The target is a DUF2795 domain-containing protein from Actinomycetes, possibly a single domain of it: MIASWTSVQPFPHVRVELSIVTVTRIEIADAVEDAFDAPPASKEDLLAWATANSARVEVLETLGRLPDTSFRSLRELWAHLSGVPVGD

The starting design is a 63-residue minibinder: GSSSEDEERFRRKLYLFILYIRAYRSLKKRAREKPSPKIEKAIEKMEEILAEEFEELIEEALA

Folding the sequences together gives this model.
């Protein structure tokens, strides 16, 4: 049966290209969503969950620009990351 | 290569290792406050990352 063959892994070089792509808010949100299971989330909580979710180094460096405070929701991050595009 | 470029690359890896340590400590603190299977999995993954990054740092420092 090959009906599920269409879920075969993407090409490896597509993932390599992502390492040089600009960080987006969608990428950040995906990396840190687990931190908001127990709000508020500190900057260190965001870094911890992003790392545990295998976020690339560029995401960690972007999170490093956040103030050393706690955040009640993902929405609160964006005020501090105004230069980060939403992404597609 | 340049020894200056090698030093910059090593310092960036060291900075990232320190970020991993800070993240790990926060995760361990959260686990003590509210244990769960999800956070235990995250800690296990973090420990694997830390072990790998530490070995890489030591090898580069001794090279």
């Amino acid at each position: 049966m090959i009906a599920s063959w269409t879920s075969v892994q993407p090409f490896p070089h597509v993932r390599v290209e992502l390492s040089i792509v600009t960080v987006t808010r969608i990428e950040i949100a995906d990396a840190v969503e687990d931190a908001f299971d127990a709000p508020p989330a500190s900057k260190e909580d965001l870094l911890a969950w992003a790392t545990a979710n295998s976020a690339r180094v560029e995401v960690l460096e972007t999170l490093g620009r956040l103030p050393d405070t706690s955040f009640r929701s993902l929405r609160e991050l964006w005020a501090h990351l105004s230069g980060v595009p939403v992404g597609d | 290569g340049s020894s200056s470029e090698d030093e910059e690359r090593f310092r960036r890896k060291l900075y990232l290792f320190i970020l991993y340590i800070r993240a790990y400590r926060s995760l361990k603190k959260r686990a003590r406050e509210k244990p769960s299977p999800k956070i235990e999995k995250a800690i296990e993954k973090m420990e694997e990352i830390l072990a790998e990054e530490f070995e890489e740092l030591i090898e580069e420092a001794l090279a």

All structures and binding outcomes here are computed, not measured in the lab.

Two binder helices meet a mostly helical site. On helix 1, Leu16, Tyr20, Ala23 and Leu27 cover the target's nonpolar Val57, Leu60, Leu47 and Ala48, while Arg12, Arg22 and Arg30 form salt bridges with target Glu61, Glu44 and Asp45. Helix 2 lies along target Trp49, Thr51 and Ala52, and its Lys38 pairs with target Asp34.

Problem: Is the R22L/I49V variant better than the start, worse, or tied?

Solution: Far better, by prediction, and it becomes the running best. Binder Leu22 gives up the salt bridge and only grazes target Glu44, while Val49 settles against target Thr51, which isoleucine hardly reached. Binder Leu19 gains contact with target Leu47, and binder Lys45 loses its hydrogen bond to target Ser54. Closer packing may outweigh the lost polar contacts, but neither change can be credited alone.

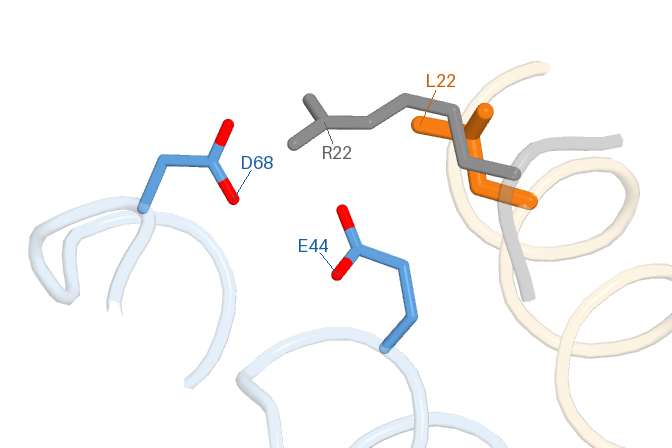
R22L near target Glu44 and Asp68, with the old side chain gray, the new one orange and target residues blue. Dashes in these pictures mark polar contacts in a single prediction; the text goes by what most predictions agree on, which may be fewer bonds.

Problem: How does L16S affect the bound state?

Solution: The modelled complex is greatly destabilised relative to the running best. Binder Leu16 rests on target Val57 and Leu60; with serine, no reliable binding arrangement emerges. A small polar side chain probably cannot cover this hydrophobic patch.

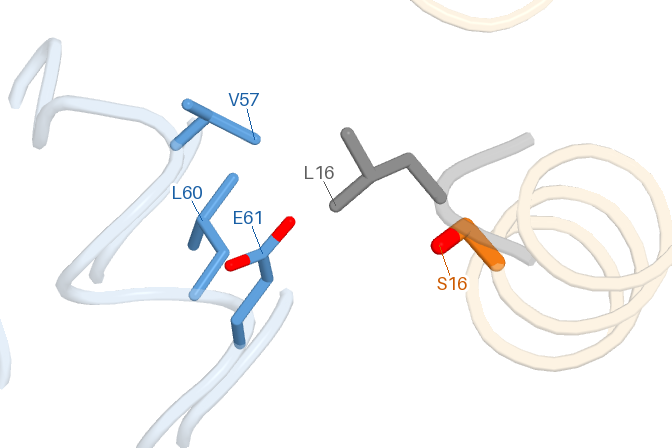
L16S beside target Val57, Leu60 and Glu61.

Problem: Can I order K45L without worrying about losing binding?

Solution: No, predicted binding drops sharply. Lys45 on binder helix 2 touches target Ala52, whereas leucine finds no lasting partner. The binder shifts, separating its Leu27 from target Trp49 and breaking its Arg30 hydrogen bonds to the backbone of target Ala38 and Pro40. Lysine may help position both helices.

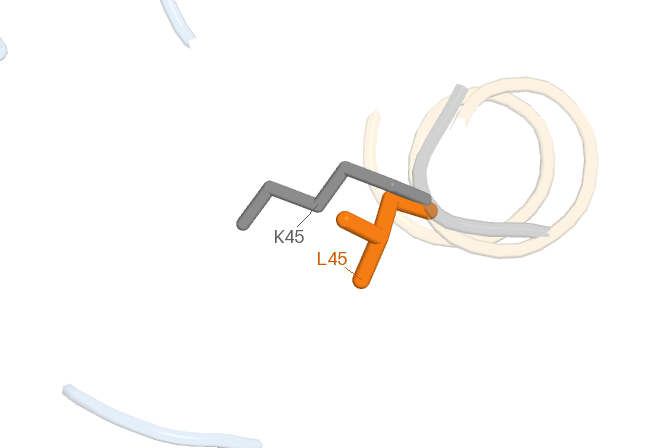
K45L, with the old binder overlaid on the new pose.

Problem: Does Y15H reduce affinity for the target?

Solution: No, predicted affinity is about level, and the running best keeps tyrosine. Binder Tyr15 hydrogen-bonds to the backbone of target Gly64, while histidine makes no consistent contact, suggesting that this bond contributes little.

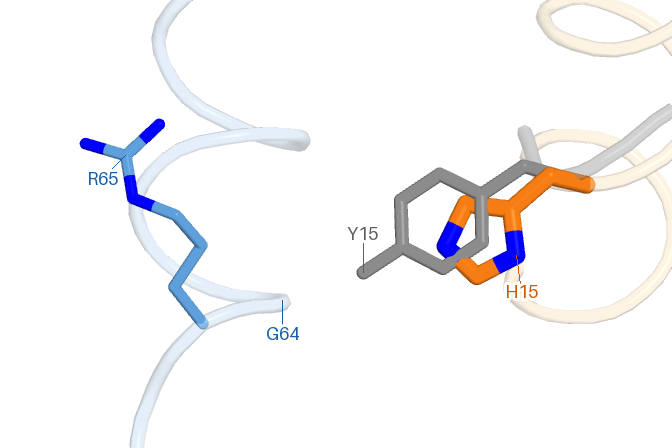
Y15H near target Gly64 and Arg65.

Problem: Better, worse or tie: which describes L16M/K38Y?

Solution: Far worse in the prediction, with no dependable placement of the binder. Flexible methionine replaces the leucine on target Val57 and Leu60. Neutral tyrosine replaces binder Lys38, which leans on target Trp49 and pairs with Asp34 and Asp37. Losing that charge is a plausible cause, though either change could be responsible.

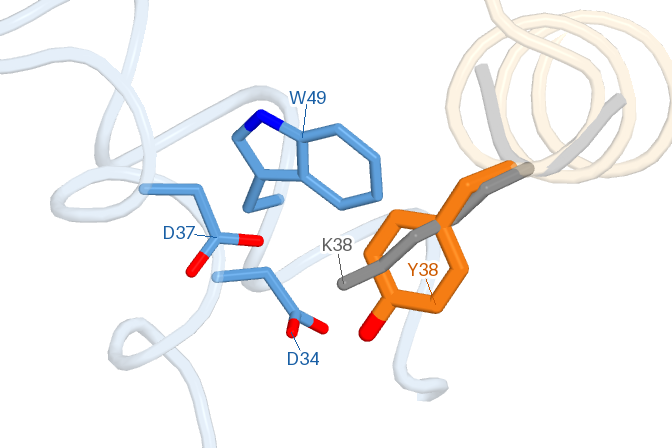
K38Y overlaid on the earlier pose, near target Asp34, Asp37 and Trp49.

Problem: How would you characterise the impact of R12Q/I39S on the bound state?

Solution: It is predicted to be much less stable, and its geometry becomes uncertain. The binder loses both the charge that pairs Arg12 with target Glu61 and the hydrophobic bulk that Ile39 lays against target Trp49. This variant cannot separate their costs.

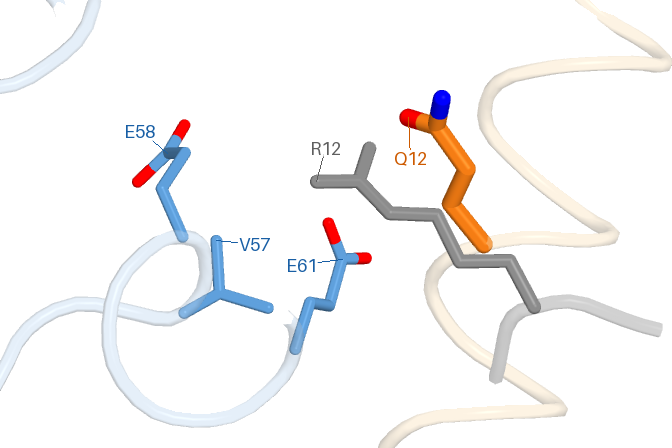
R12Q beside target Val57, Glu58 and Glu61.

Problem: Can I order K45F and expect to keep binding?

Solution: No, binding is expected to fall steeply. Phenylalanine contacts target Thr51, where lysine contacted Ala52. Binder Leu22 gains packing against target Glu44, but binder Leu27 again leaves target Trp49. As with leucine, a bulky hydrophobic residue here seems to disturb the wider fit.

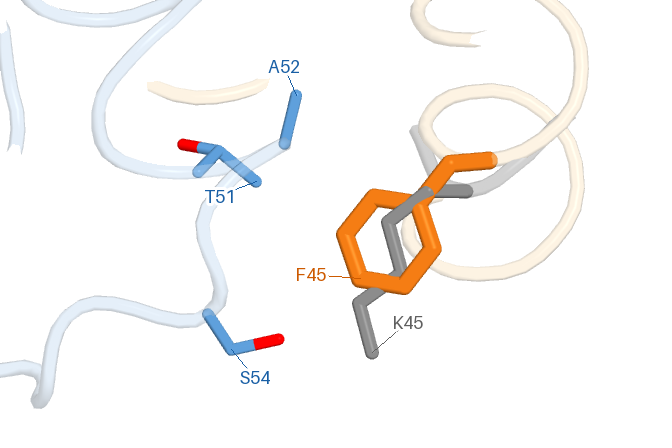
K45F near target Thr51, Ala52 and Ser54.

Problem: Does L16F lower the binder's affinity?

Solution: Yes, computed affinity decreases. Phenylalanine keeps leucine's contacts with target Val57 and Leu60 and adds Glu61, so lost contacts do not explain the result. The ring may simply fit less comfortably.

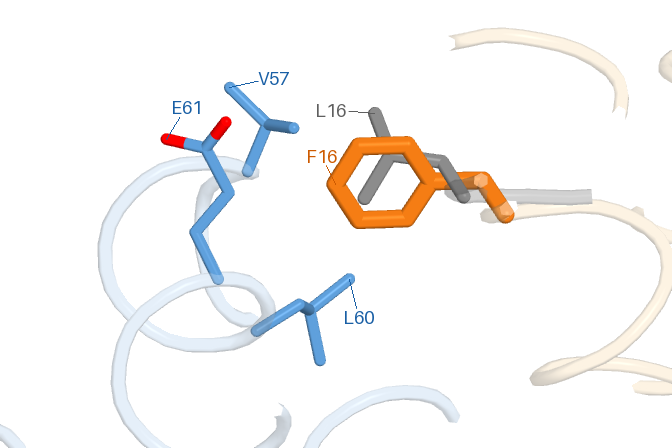
L16F beside target Val57, Leu60 and Glu61.

Problem: How would you tag R12Q alone: better, worse or tie?

Solution: Far worse, as modelled. Neutral glutamine loses the salt bridge to target Glu61, and nearby binder Leu16 parts from target Val57. Arginine thus appears to secure this end of helix 1, and replacing it is costly even with binder Ile39 intact.

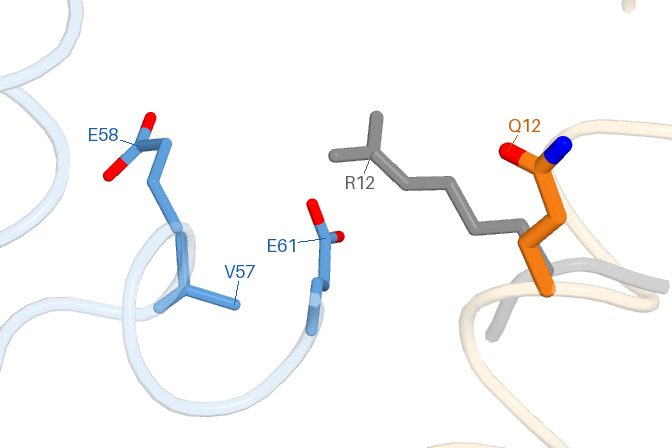
R12Q with target Val57, Glu58 and Glu61.

Problem: What does Y15W/A23L do to the bound state?

Solution: It strongly destabilises the predicted complex, leaving no convincing arrangement. Tryptophan lacks the hydroxyl that binder Tyr15 offers target Gly64, and leucine enlarges binder Ala23, which nestles against target Leu47 and Ala48. Crowding there is plausible, but the larger tryptophan could also interfere.

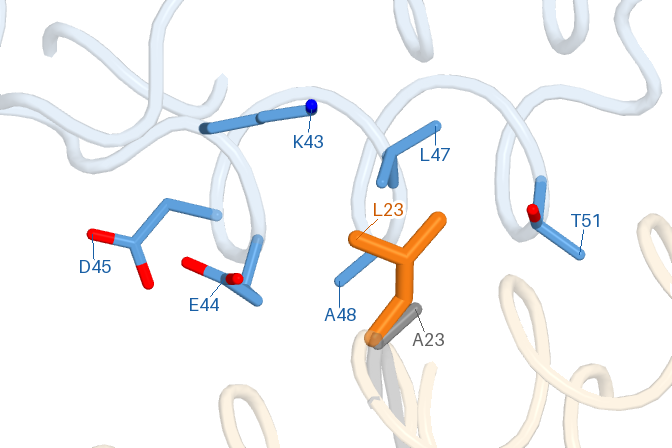
A23L overlaid on the earlier pose, near target Glu44, Leu47, Ala48 and Thr51.

Problem: Is K38E/A42G safe to order if I want to preserve binding?

Solution: No, predicted binding is far weaker, with no trustworthy pose. Glutamate puts negative charge where binder Lys38 paired with target Asp34 and Asp37, probably repelling them. Glycine removes the methyl group touching target Trp49 and may loosen binder helix 2. Their separate effects are unknown.

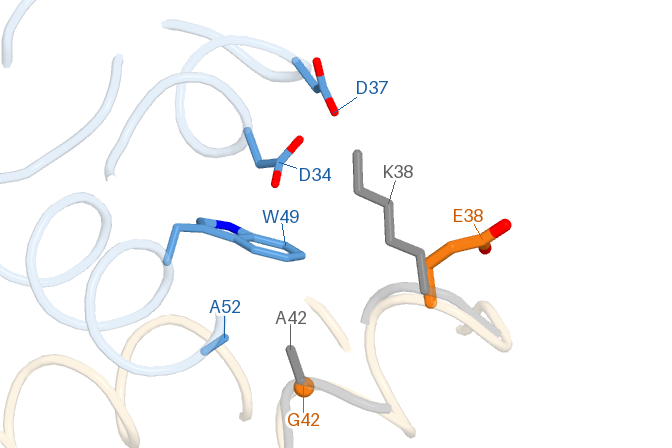
K38E/A42G overlaid on the earlier pose, near target Asp34, Asp37, Trp49 and Ala52.

Problem: Does S26A/K45A reduce affinity?

Solution: Yes, predicted affinity falls greatly, and the binder cannot be placed reliably. Binder Ser26 touches target Glu44 and hydrogen-bonds to Asp45, a bond alanine's side chain cannot make. Shortening binder Lys45 probably also removes its contact with target Ala52. Either loss may matter.

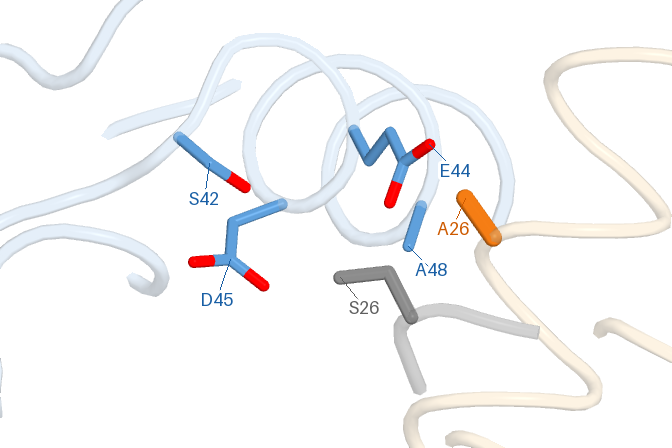
S26A near target Ser42, Glu44, Asp45 and Ala48.

Problem: Does M46V rate as better, worse or a tie?

Solution: Better, by prediction, and it joins R22L/I49V in the running best. Methionine on binder helix 2 touches target Ala48 and Thr51; valine meets Ala52 as the binder shifts. Binder Leu19 moves from target Leu47 to Leu60, binder Ala23 moves from target Leu47 to Thr51, and binder Tyr20 leaves target Leu60. The shorter side chain may let the helices seat more comfortably.

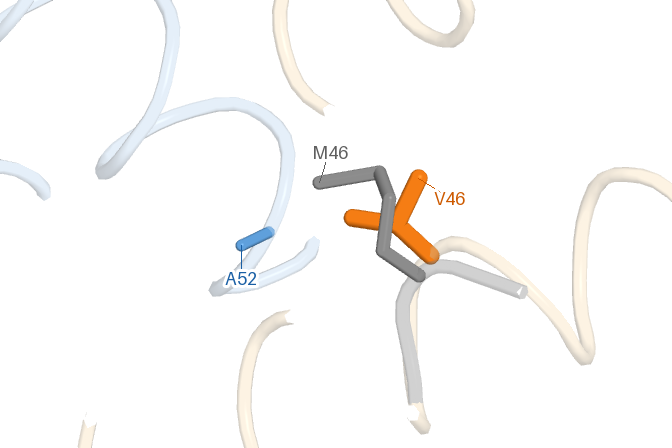
M46V near target Ala52, with the old binder overlaid on the new pose.

Problem: How does the bound state respond to K29R?

Solution: The modelled complex is stabilised, and the running best adopts the change. Binder Lys29 has no regular partner, but arginine forms a salt bridge with target Glu44, perhaps through its longer reach. Binder Arg12 and Leu16 gain packing against target Glu61, with Arg12 also bridging to it, while binder Ala23 and Ile39 release target Thr51 and Trp49 respectively.

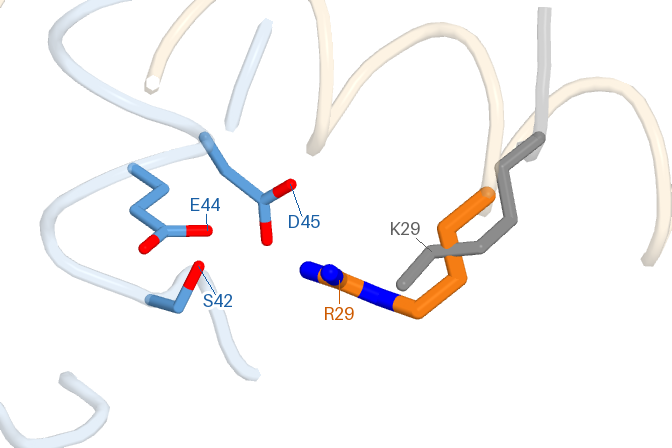
K29R near target Ser42, Glu44 and Asp45.

Problem: Can I order R9E without risking binding?

Solution: No, binding is predicted to drop. Neither residue at binder position 9 consistently touches the target. However, binder Arg12 loses packing against target Glu61, and binder Ser26 loses its hydrogen bond to the backbone of target Asp45. Reversing the charge may weaken long-range attraction to this acidic site.

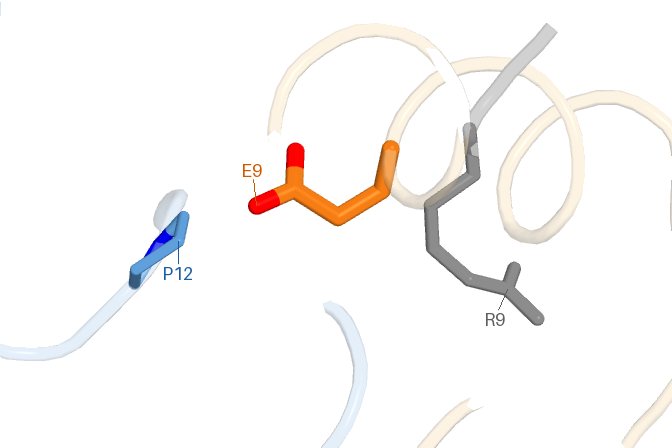
R9E near target Pro12.

Problem: Does L19F cost the binder affinity?

Solution: Yes, computed affinity declines. In the running best, Leu19 touches both target Leu47 and Leu60; phenylalanine keeps only Leu60. The binder shifts, regaining contacts from its Ala23 and Ile39 to target Thr51 and Trp49, but its Arg12 and Leu16 lose hold of target Glu61. The ring may push helix 1 out of position.

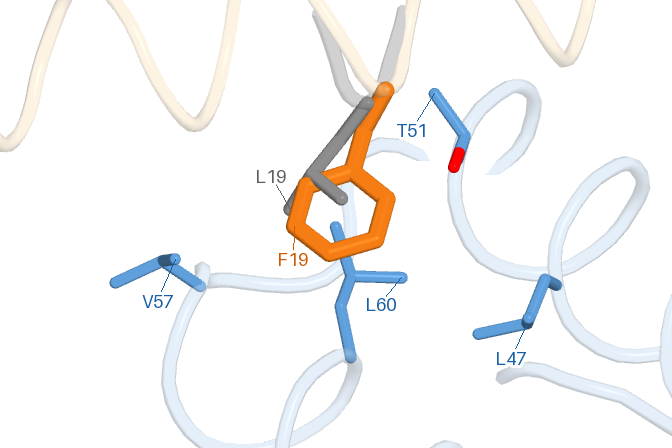
L19F near target Leu47, Thr51, Val57 and Leu60, with the old binder overlaid on the new pose.

Problem: Which tag fits A23L/R30W: better, worse or tie?

Solution: Far worse in the prediction, with no credible docking. Leucine again adds bulk facing target Leu47 and Ala48. Tryptophan replaces binder Arg30, which pairs with target Asp45 and hydrogen-bonds to the backbone of target Ala38 and Pro40. Crowding and lost polar contacts could both contribute, but neither change is tested alone.

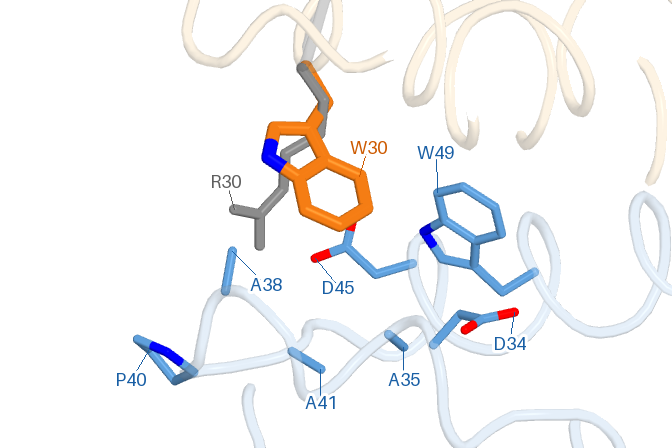
R30W overlaid on the earlier pose, near target Ala38, Pro40, Asp45 and Trp49.

The best design overall carries R22L/K29R/M46V/I49V and is predicted to bind far better than the start: GSSSEDEERFRRKLYLFILYILAYRSLKRRAREKPSPKIEKAIEKVEEVLAEEFEELIEEALA

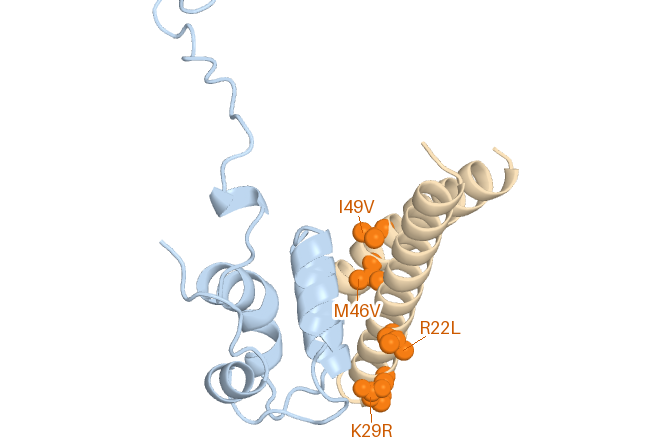
The final complex, with the target pale blue, the binder pale orange and side chains that differ from the start as orange spheres.

Against this target, the predictions favour a closely fitted nonpolar centre bordered by positive charge. In the centre, binder Leu16, Leu19, Tyr20 and Ala23 cover target Leu47, Ala48, Val57 and Leu60. Binder Leu27 and Ala42 meet target Trp49, and compact valines at binder positions 46 and 49 sit against target Thr51.

Around it, binder Arg12 pairs with target Glu58 and Glu61, binder Arg25 and Arg29 with target Glu44, and binder Lys38 with target Asp34 and Asp37. Binder Ser26 and Arg30 hold target Asp45. Single changes support arginine at 12 and 29, while the case for 26, 30 and 38 rests on contacts and paired changes.

The predictions disfavour serine at binder position 16, phenylalanine at 16 or 19, large hydrophobic replacements for Lys45, and acidic replacements for basic residues near the site. Extra bulk at 23 is also suspect, though less firmly.